A nanobody against a Sphingomonas nuclease: design review

The binder covers a surface of a Sphingomonas nuclease formed mainly by two strands and the short helices and loops beside them. Hydrophobic side chains gather in the middle of this site, with acidic and basic residues around them. The binder is a nanobody (VHH) whose CDR3 pairs with one target strand, backbone to backbone, while CDR1, CDR2 and a few framework residues meet the neighbouring surface. Nothing here is measured: all structures and effects on binding are computed predictions.

Target sequence: MAATPAVATCIDPDRVVSRRAEGDDAIRFVMLDGTHYLNRIGAACPGMARADAAGALIIEKKGARLCRGDFVRAARPGDPGVPCVLGKFEAVPADGTGR

Starting binder: QVQLVETGGGLVQPGGSLRLSCTASGFTSGIRGMRWVRQAPGKGLEWLSGISSDGSYTTYADSVKGRFTISRDNAKNTLYLQMNSLQPDDTAVYFCAALYWFEVRPGIIIWGPDYWGQGTQVTVSS

Here is the predicted structure of the unmutated complex.
């Protein structure tokens, strides 16, 4: 089994099986291999948790993979939202939710 | 916009087998990775297995590795879980879930909600 990096600059969105905002300051990505990556947003991203729950989170990636420095937006009807910036992807323990 | 429906649950004796299906309907083109998760009575959700969008990559929790096989048939919008060598502690409600996102323009993806089925009961008992 290939070792999973403890910190990644980029992840392949096609290898993500779930994601979930944790408050307005982090996003948890669960990878196909069971790895949980936590990406802490540099500054708190107002409305991110609500937008994630409503299925209205927009990712603006610069390349094929989702990377540190790419933008996330909590868009609403009539409001494109302020871009928030993804940080690095840090491997963390599973949170026990099974999601 | 998307509905997932699990079928194939039921009562089976220890050592037996079942095959679960999860059929997606609605606007299914945004469905990406899919997974199976179960919830035993009085317990939290337990992730079991995941499969990539094109089916080329699969993973399994240690508790089911070697006994369960995930697969998908994208032409039928259906996810499967073949469960062999079932034991009483496999008794649970089994859910399928799908990650949903769509690239509306190069580099711009809309990351929709995860979709979940209603679950199907599997009971392993003598």
């Amino acid at each position: 089994m290939a070792a999973t990096p403890a910190v990644a600059t980029c992840i392949d969105p096609d290898r993500v099986v779930s994601r979930r905002a944790e408050g307005d300051d982090a996003i948890r990505f669960v990878m196909l291999d069971g790895t949980h990556y936590l990406n802490r947003i540099g500054a708190a991203c107002p409305g991110m948790a609500r937008a994630d729950a409503a299925g209205a989170l927009i990712i603006e990636k610069k390349g094929a993979r989702l990377c540190r420095g790419d933008f996330v937006r909590a868009a609403r009807p009539g409001d494109p939202g302020v871009p928030c910036v993804l940080g690095k992807f840090e491997a963390v323990p599973a949170d026990g939710t099974g999601r | 916009q998307v509905q997932l429906v699990e079928t194939g649950g039921g009562l089976v004796q220890p050592g037996g087998s079942l095959r679960l299906s999860c059929t997606a309907s609605g606007f299914t083109s945004g469905i990406r990775g899919m997974r199976w998760v179960r919830q035993a009575p009085g317990k939290g959700l337990e992730w079991l297995s995941g499969i990539s969008s094109d089916g080329s990559y699969t993973t399994y929790a240690d508790s089911v590795k070697g006994r369960f096989t995930i697969s998908r048939d994208n032409a039928k919008n259906t996810l499967y879980l073949q469960m062999n060598s079932l034991q009483p502690d496999d008794t649970a409600v089994y859910f399928c879930a799908a990650l949903y996102w769509f690239e509306v323009r190069p580099g711009i993806i809309i990351w929709g909600p995860d979709y979940w089925g209603q679950g199907t009961q599997v009971t392993v008992s003598s």

Residues are numbered sequentially along each chain, not by an antibody scheme. Each step makes one change to the parent sequence, the best-ranked design up to that point, and is compared with it.

Step 1. T59K replaces a CDR2 threonine that hydrogen-bonds to the backbone of target Leu32 and rests against Leu32 and Asp33. With T59K on the binder, predicted binding is flat, and the parent sequence stays. The lysine touches target Asp33 but gives up Leu32, and binder Trp111 loses target Leu57. The threonine's hydrogen bond appears dispensable, or else a positive charge near the aspartate compensates.

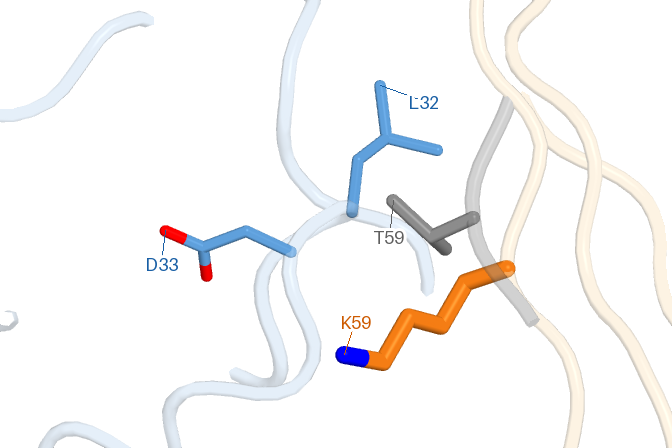
T59K beside target Leu32 and Asp33, with the old side chain in gray, the new one in orange and target residues in blue. Dashes in these pictures mark polar contacts in a single prediction; the text counts only contacts that most of the models share.

Step 2. I109V shortens a CDR3 residue that pairs with the backbone of target Ile59 and leans on Lys61. All told, the I109V variant is predicted to bind the target no differently, and it is not kept. Valine makes the same contacts, with a few shifts elsewhere in the interface, so isoleucine's extra methyl group probably adds little.

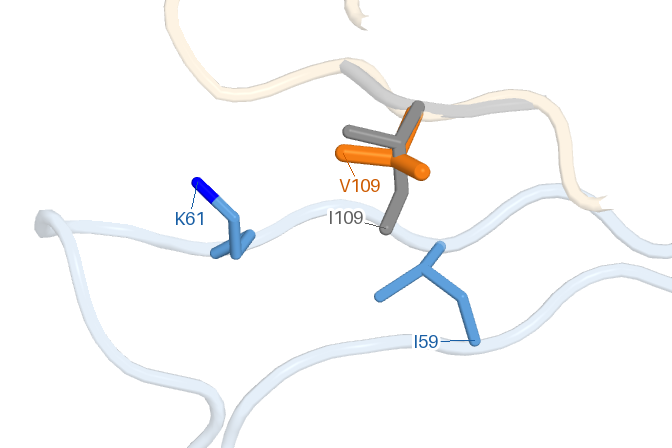
I109V with target Ile59 and Lys61.

Step 3. W111D replaces a CDR3 tryptophan that lies against target Val16, Arg19, Phe29, Leu57 and Ile59, its backbone hydrogen-bonded to Arg19 and Leu57. Once W111D is made, the predicted interaction is severely undermined, and the change is dropped. The variant cannot be placed reliably on the target, so its contacts are unknown. A small charged side chain is presumably a poor substitute for a broad ring on this largely hydrophobic patch.

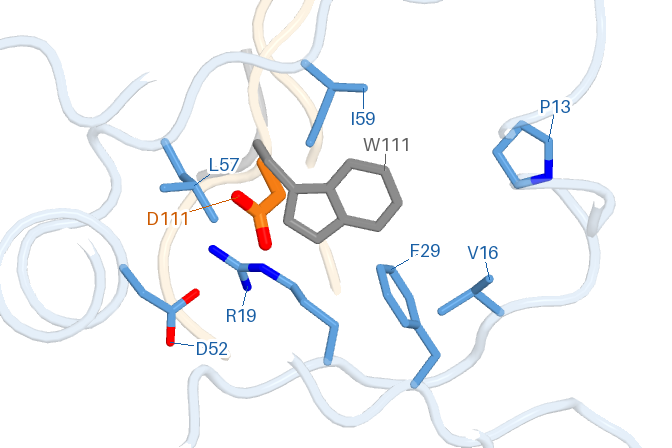
W111D laid onto the parent sequence's pose, among target Pro13, Val16, Arg19, Phe29, Asp52, Leu57 and Ile59.

Step 4. Here P113K is examined, at a CDR3 proline that only grazes target Arg19 and Gly55. Predicted binding is essentially unaffected, and proline stays. The lysine brushes the same residues and target Ala53 without engaging them firmly, which may explain the indifference. Contacts elsewhere are both gained and lost.

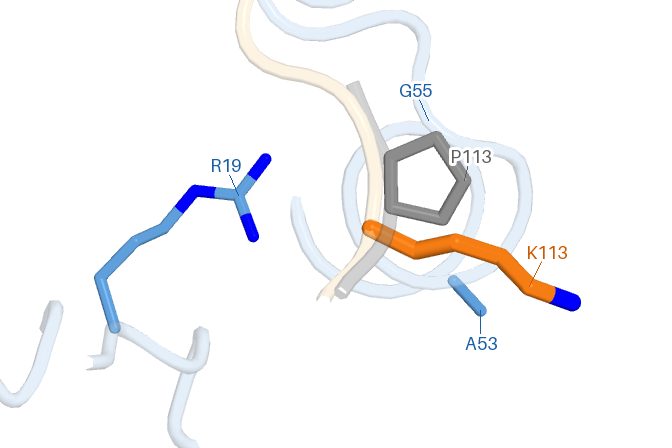
P113K with target Arg19, Ala53 and Gly55.

Step 5. R35S removes a CDR1 arginine that hydrogen-bonds to the backbone of target Val17. Set against the parent sequence, the R35S variant is predicted to bind far more weakly, so arginine stays. The modelled complex is too uncertain to read contacts from. A likely reason for the loss is that serine is too short to reach the target strand as arginine does.

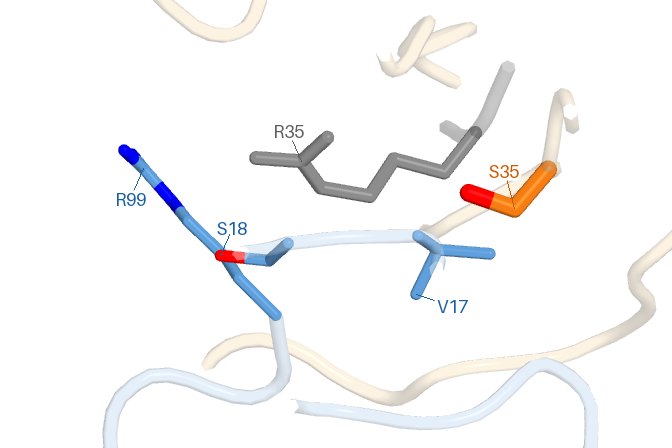
R35S with target Val17, Ser18 and Arg99.

Step 6. S52N lengthens a CDR2 serine that sits against target Leu32. With S52N on the binder, predicted binding is up, and the variant becomes the parent sequence. Asn52 contacts target Asp14 and hydrogen-bonds to it, as binder Ser53 now does through both backbone and side chain. Binder Trp47 trades target Gly98 for Leu32, and binder Trp111 loses target Leu57. The gain plausibly comes from supplying the Asp14 carboxylate with neutral hydrogen-bond donors.

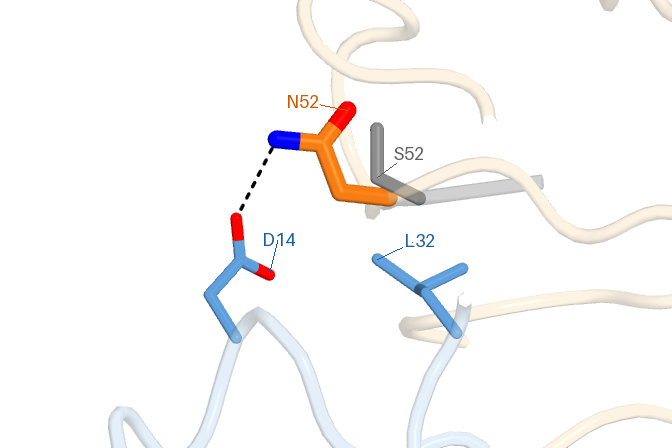
S52N with target Asp14 and Leu32.

Step 7. G33A adds a methyl group to a CDR1 glycine that has only faint contact with target Val16. All told, the G33A variant is predicted to bind more strongly, and it is carried forward with S52N. Ala33 nestles against target Val17 and Leu32, while binder Trp47 lets go of Leu32. The methyl probably fills a small gap between hydrophobic side chains, and it may also steady the loop.

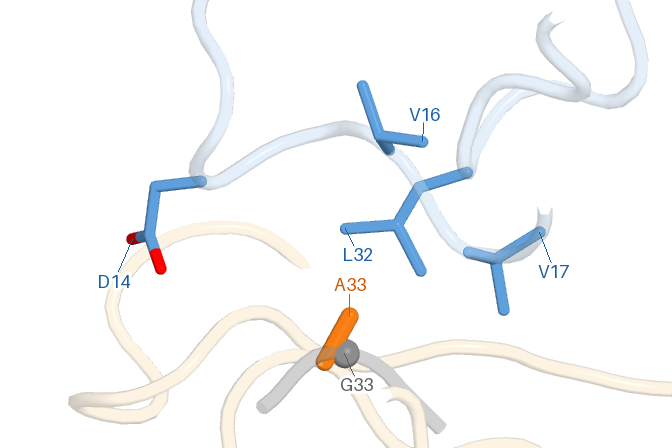
G33A with target Asp14, Val16, Val17 and Leu32.

Step 8. W111D is now made in the parent sequence carrying Ala33 and Asn52, where the tryptophan contacts target Val16, Arg19, Phe29 and Ile59. Once it is made, the modelled interaction is undermined, and tryptophan stays. Asp111 keeps the backbone pairing with target Leu57 and forms a salt bridge with Arg19, but it leaves Val16, Phe29 and Ile59 and sits near the like charge of target Asp52. The salt bridge from binder Glu103 to target Lys61 also goes. The new ion pair apparently cannot repay these costs.

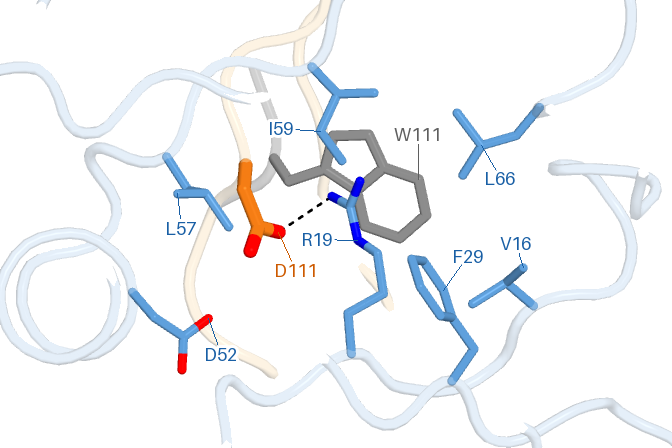
W111D with target Val16, Arg19, Phe29, Asp52, Leu57, Ile59 and Leu66.

Step 9. Here R35L is examined, at an arginine that in the current parent sequence lies along target Val17 and Arg99. Predicted binding is diminished, and the change is set aside. Leucine keeps Val17 but not Arg99. Binder Leu45 also loses target Gly98, and binder Asp114 loses a hydrogen bond to target Ser18. Hydrophobic contact with Val17 seems to be only part of what arginine provides.

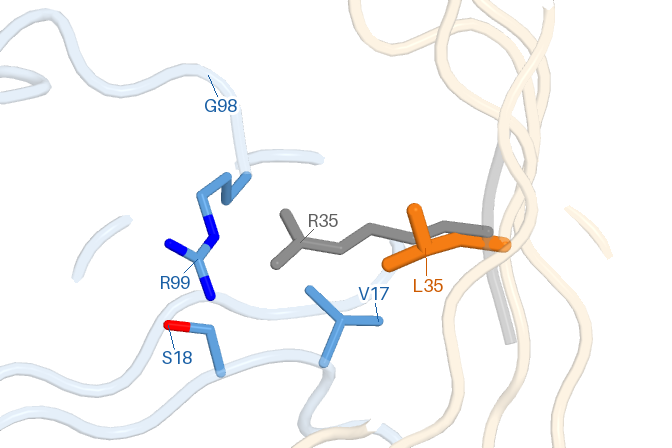
R35L with target Val17, Ser18, Gly98 and Arg99.

Step 10. G107W puts a large ring on a CDR3 glycine whose backbone pairs with that of target Lys61. The G107W variant and the parent sequence are predicted to bind about the same, so glycine stays. The tryptophan keeps the pairing and spreads over target Lys61, Lys62, Gly63 and Ala64, while binder Ile109 shifts from Lys61 to Ile59 and the bond from binder Asp114 to target Ser18 is lost. Covering more of this stretch seems to bring no net benefit.

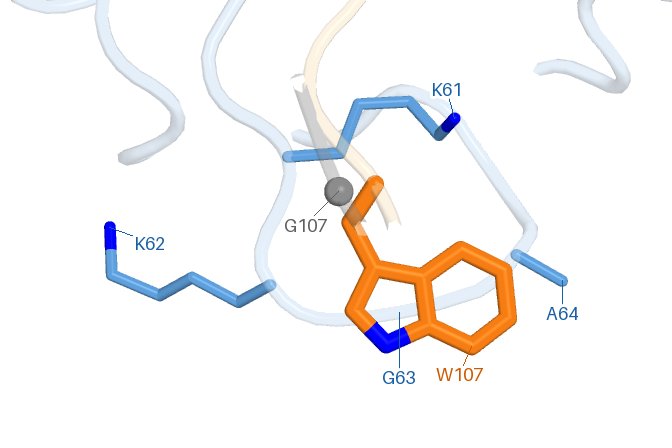
G107W with target Lys61, Lys62, Gly63 and Ala64.

Step 11. I110M alters a CDR3 isoleucine that skims target Gly55, Leu57 and Ile58. With I110M on the binder, computed binding is flat, and the parent sequence stands. Methionine settles onto target Ile58, but binder Trp111 loses its contact with target Val16 and its backbone bond to Arg19, and binder Asp114 again loses target Ser18. The gain and the losses may cancel.

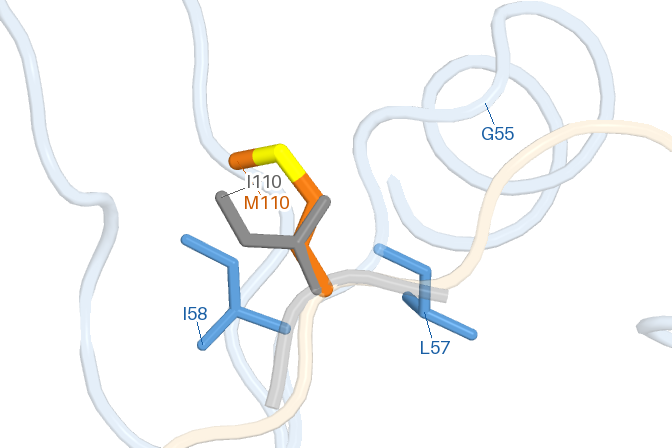
I110M with target Gly55, Leu57 and Ile58.

Step 12. I108V trims a CDR3 isoleucine that rests on target Glu60. All told, the I108V variant is expected to bind no differently, and it is not kept. Valine still meets Glu60 and no other contact changes, which suggests that the smaller branched side chain is enough here.

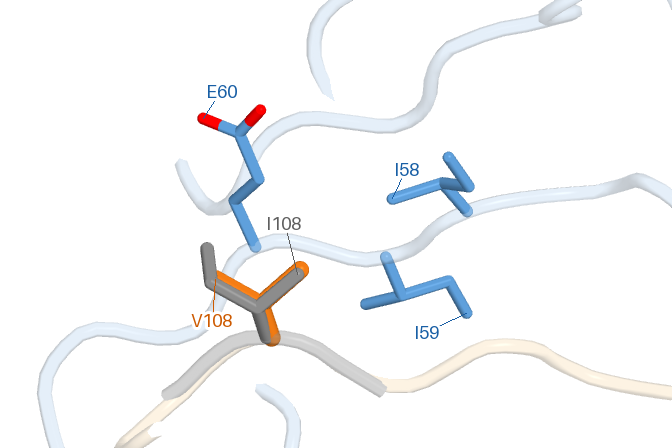
I108V with target Ile58, Ile59 and Glu60.

Step 13. R35A cuts the arginine that contacts target Val17 and Arg99 back to a methyl group. Once R35A is made, the predicted interaction is weakened, and the change is dropped. Alanine hardly reaches Val17 and misses Arg99. Binder Trp47 gains contact with target Leu32, Asp33 and Gly34, but this apparently does not replace the long side chain.

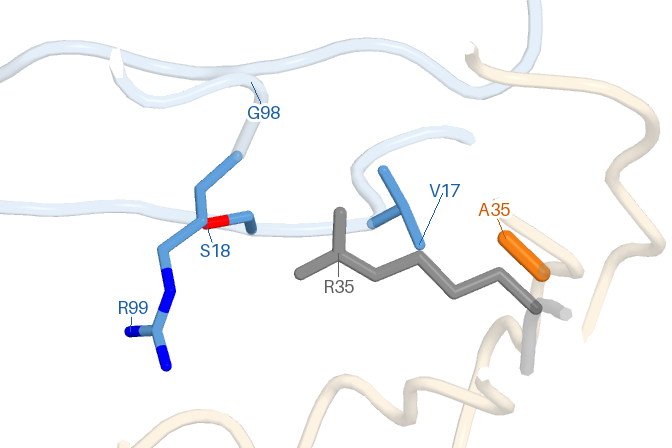
R35A with target Val17, Ser18, Gly98 and Arg99.

Step 14. Here R35Y is examined, placing an aromatic ring where arginine meets target Val17 and Arg99. Modelled binding is diminished, and arginine again stays. Like leucine, tyrosine holds only Val17, and the contacts of binder Leu45 with target Gly98 and binder Asp114 with target Ser18 disappear. Since small, aliphatic and aromatic replacements all fall short, the position probably depends on arginine's combination of reach, flexibility and a charged, hydrogen-bonding tip.

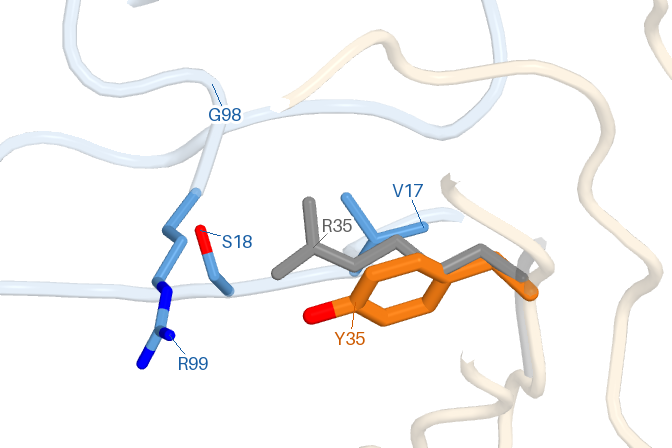
R35Y with target Val17, Ser18, Gly98 and Arg99.

Step 15. G112Y gives a side chain to a CDR3 glycine that, in this parent sequence, is only in loose contact with target Arg19 and Gly55. Set side by side, variant and parent sequence are predicted to bind about equally, and the change is not kept. Tyr112 lies against target Ala56 and its backbone hydrogen-bonds to Arg19, while binder Asp114 loses target Ser18. The contacts do not make clear why there is no net gain.

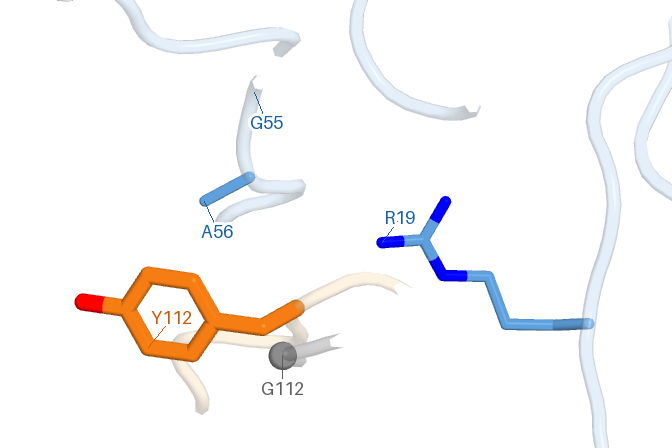
G112Y with target Arg19, Gly55 and Ala56.

Step 16. N52E puts an acid in place of the CDR2 asparagine that touches and hydrogen-bonds to target Asp14. With N52E on the binder, predicted binding is down, and asparagine stays. Glu52 makes a salt bridge with target Arg15 but comes close to Asp12 and Asp14, and binder Ser53 loses its bonds to Asp14. Repulsion and lost hydrogen bonds likely outweigh both the new bridge and the relief of binder Asp54 no longer lying near target Asp14.

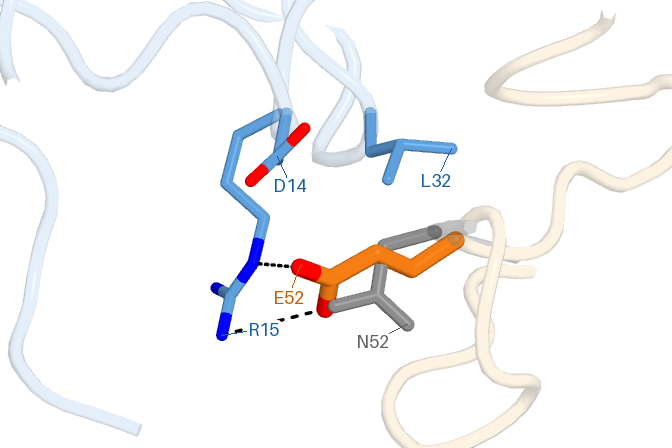
N52E with target Asp14, Arg15 and Leu32.

Step 17. G112L places a branched aliphatic side chain on the glycine that grazes target Arg19 and Gly55. All told, the G112L variant is predicted to bind more strongly, and it becomes the parent sequence. Like tyrosine, leucine contacts target Ala56 and bonds to Arg19 through its backbone. In addition, binder Trp111 regains target Leu57 and binder Pro113 meets target Asp52, although binder Asn52 fits less closely against target Asp14 and binder Asp114 loses target Ser18. Leucine may seat the surrounding loop better than either glycine or tyrosine.

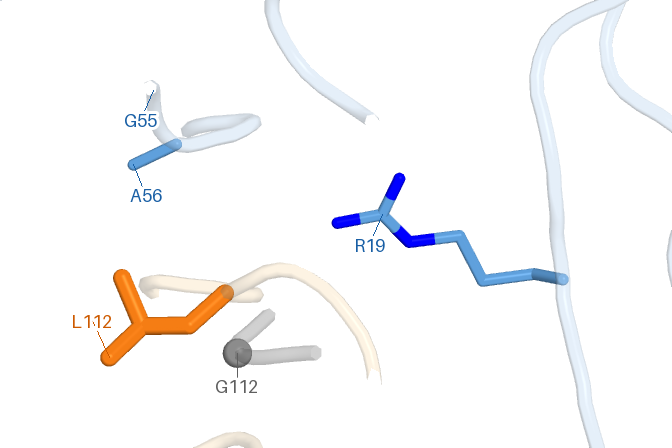
G112L with target Arg19, Gly55 and Ala56.

Step 18. I109W enlarges the CDR3 isoleucine that pairs with the backbone of target Ile59 and leans on Lys61. Once I109W is made, the predicted interaction is sharply undermined, and isoleucine stays. The tryptophan keeps those contacts, but binder Glu103 loses its salt bridge to target Lys61, and binder Leu99 and Trp111 lose target Ser18 and Leu57, respectively. Given that valine is tolerated, the likely problem is bulk that disturbs the rest of CDR3.

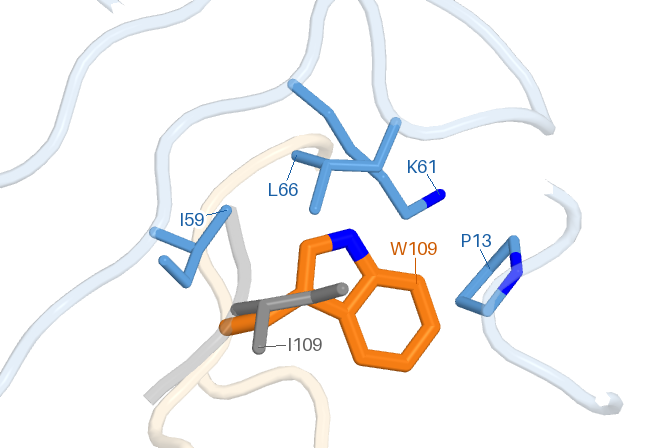
I109W with target Pro13, Ile59, Lys61 and Leu66.

The best design overall is the variant from step 17, carrying G33A, S52N and G112L. It ranks far above the start in predicted binding, and its interface is modelled with confidence.

Final binder: QVQLVETGGGLVQPGGSLRLSCTASGFTSGIRAMRWVRQAPGKGLEWLSGINSDGSYTTYADSVKGRFTISRDNAKNTLYLQMNSLQPDDTAVYFCAALYWFEVRPGIIIWLPDYWGQGTQVTVSS

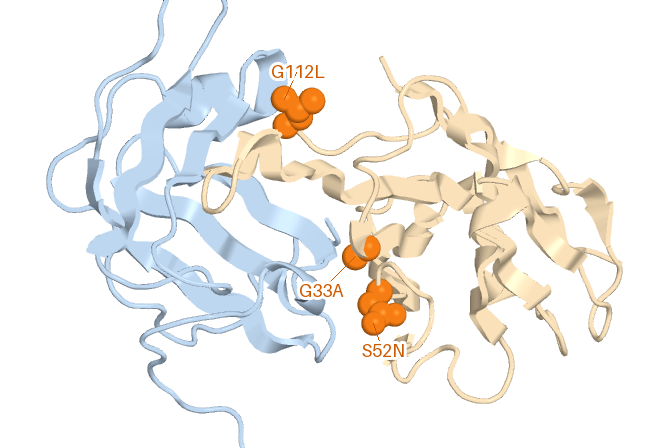
The whole final complex, with the target in pale blue, the binder in pale orange and the side chains that differ from the start as orange spheres.

The predictions favor a binder whose CDR3 pairs with the target strand, joining the backbones of binder positions 107, 109 and 111 to target Lys61, Ile59 and Leu57. Binder position 111 calls for tryptophan, which in the final model contacts target Pro13, Val16, Arg19, Phe29, Leu57, Ile59 and Leu66, although aspartate is the only alternative tried. Binder position 35 calls for arginine, which reaches the backbone of target Val17 and outranks every replacement tried. Binder Leu99 along target Val16 to Ser18 and the salt bridge from binder Glu103 to target Lys61 also belong to the interface, but neither is varied.

Around this core, the predictions favor modest, well-fitted side chains on the binder: alanine at 33 against target Val17, leucine at 112 against target Ala56, and isoleucine or valine at 109. They prefer neutral, polar asparagine at 52, near target Asp14, though its hydrogen bond is not among the final model's main contacts. Binder positions 59, 107, 108, 110 and 113 accept the changes tried without benefit. The predictions argue against acids at binder positions 52 and 111, even when these form a salt bridge, against tryptophan's bulk at 109, and against giving up Arg35.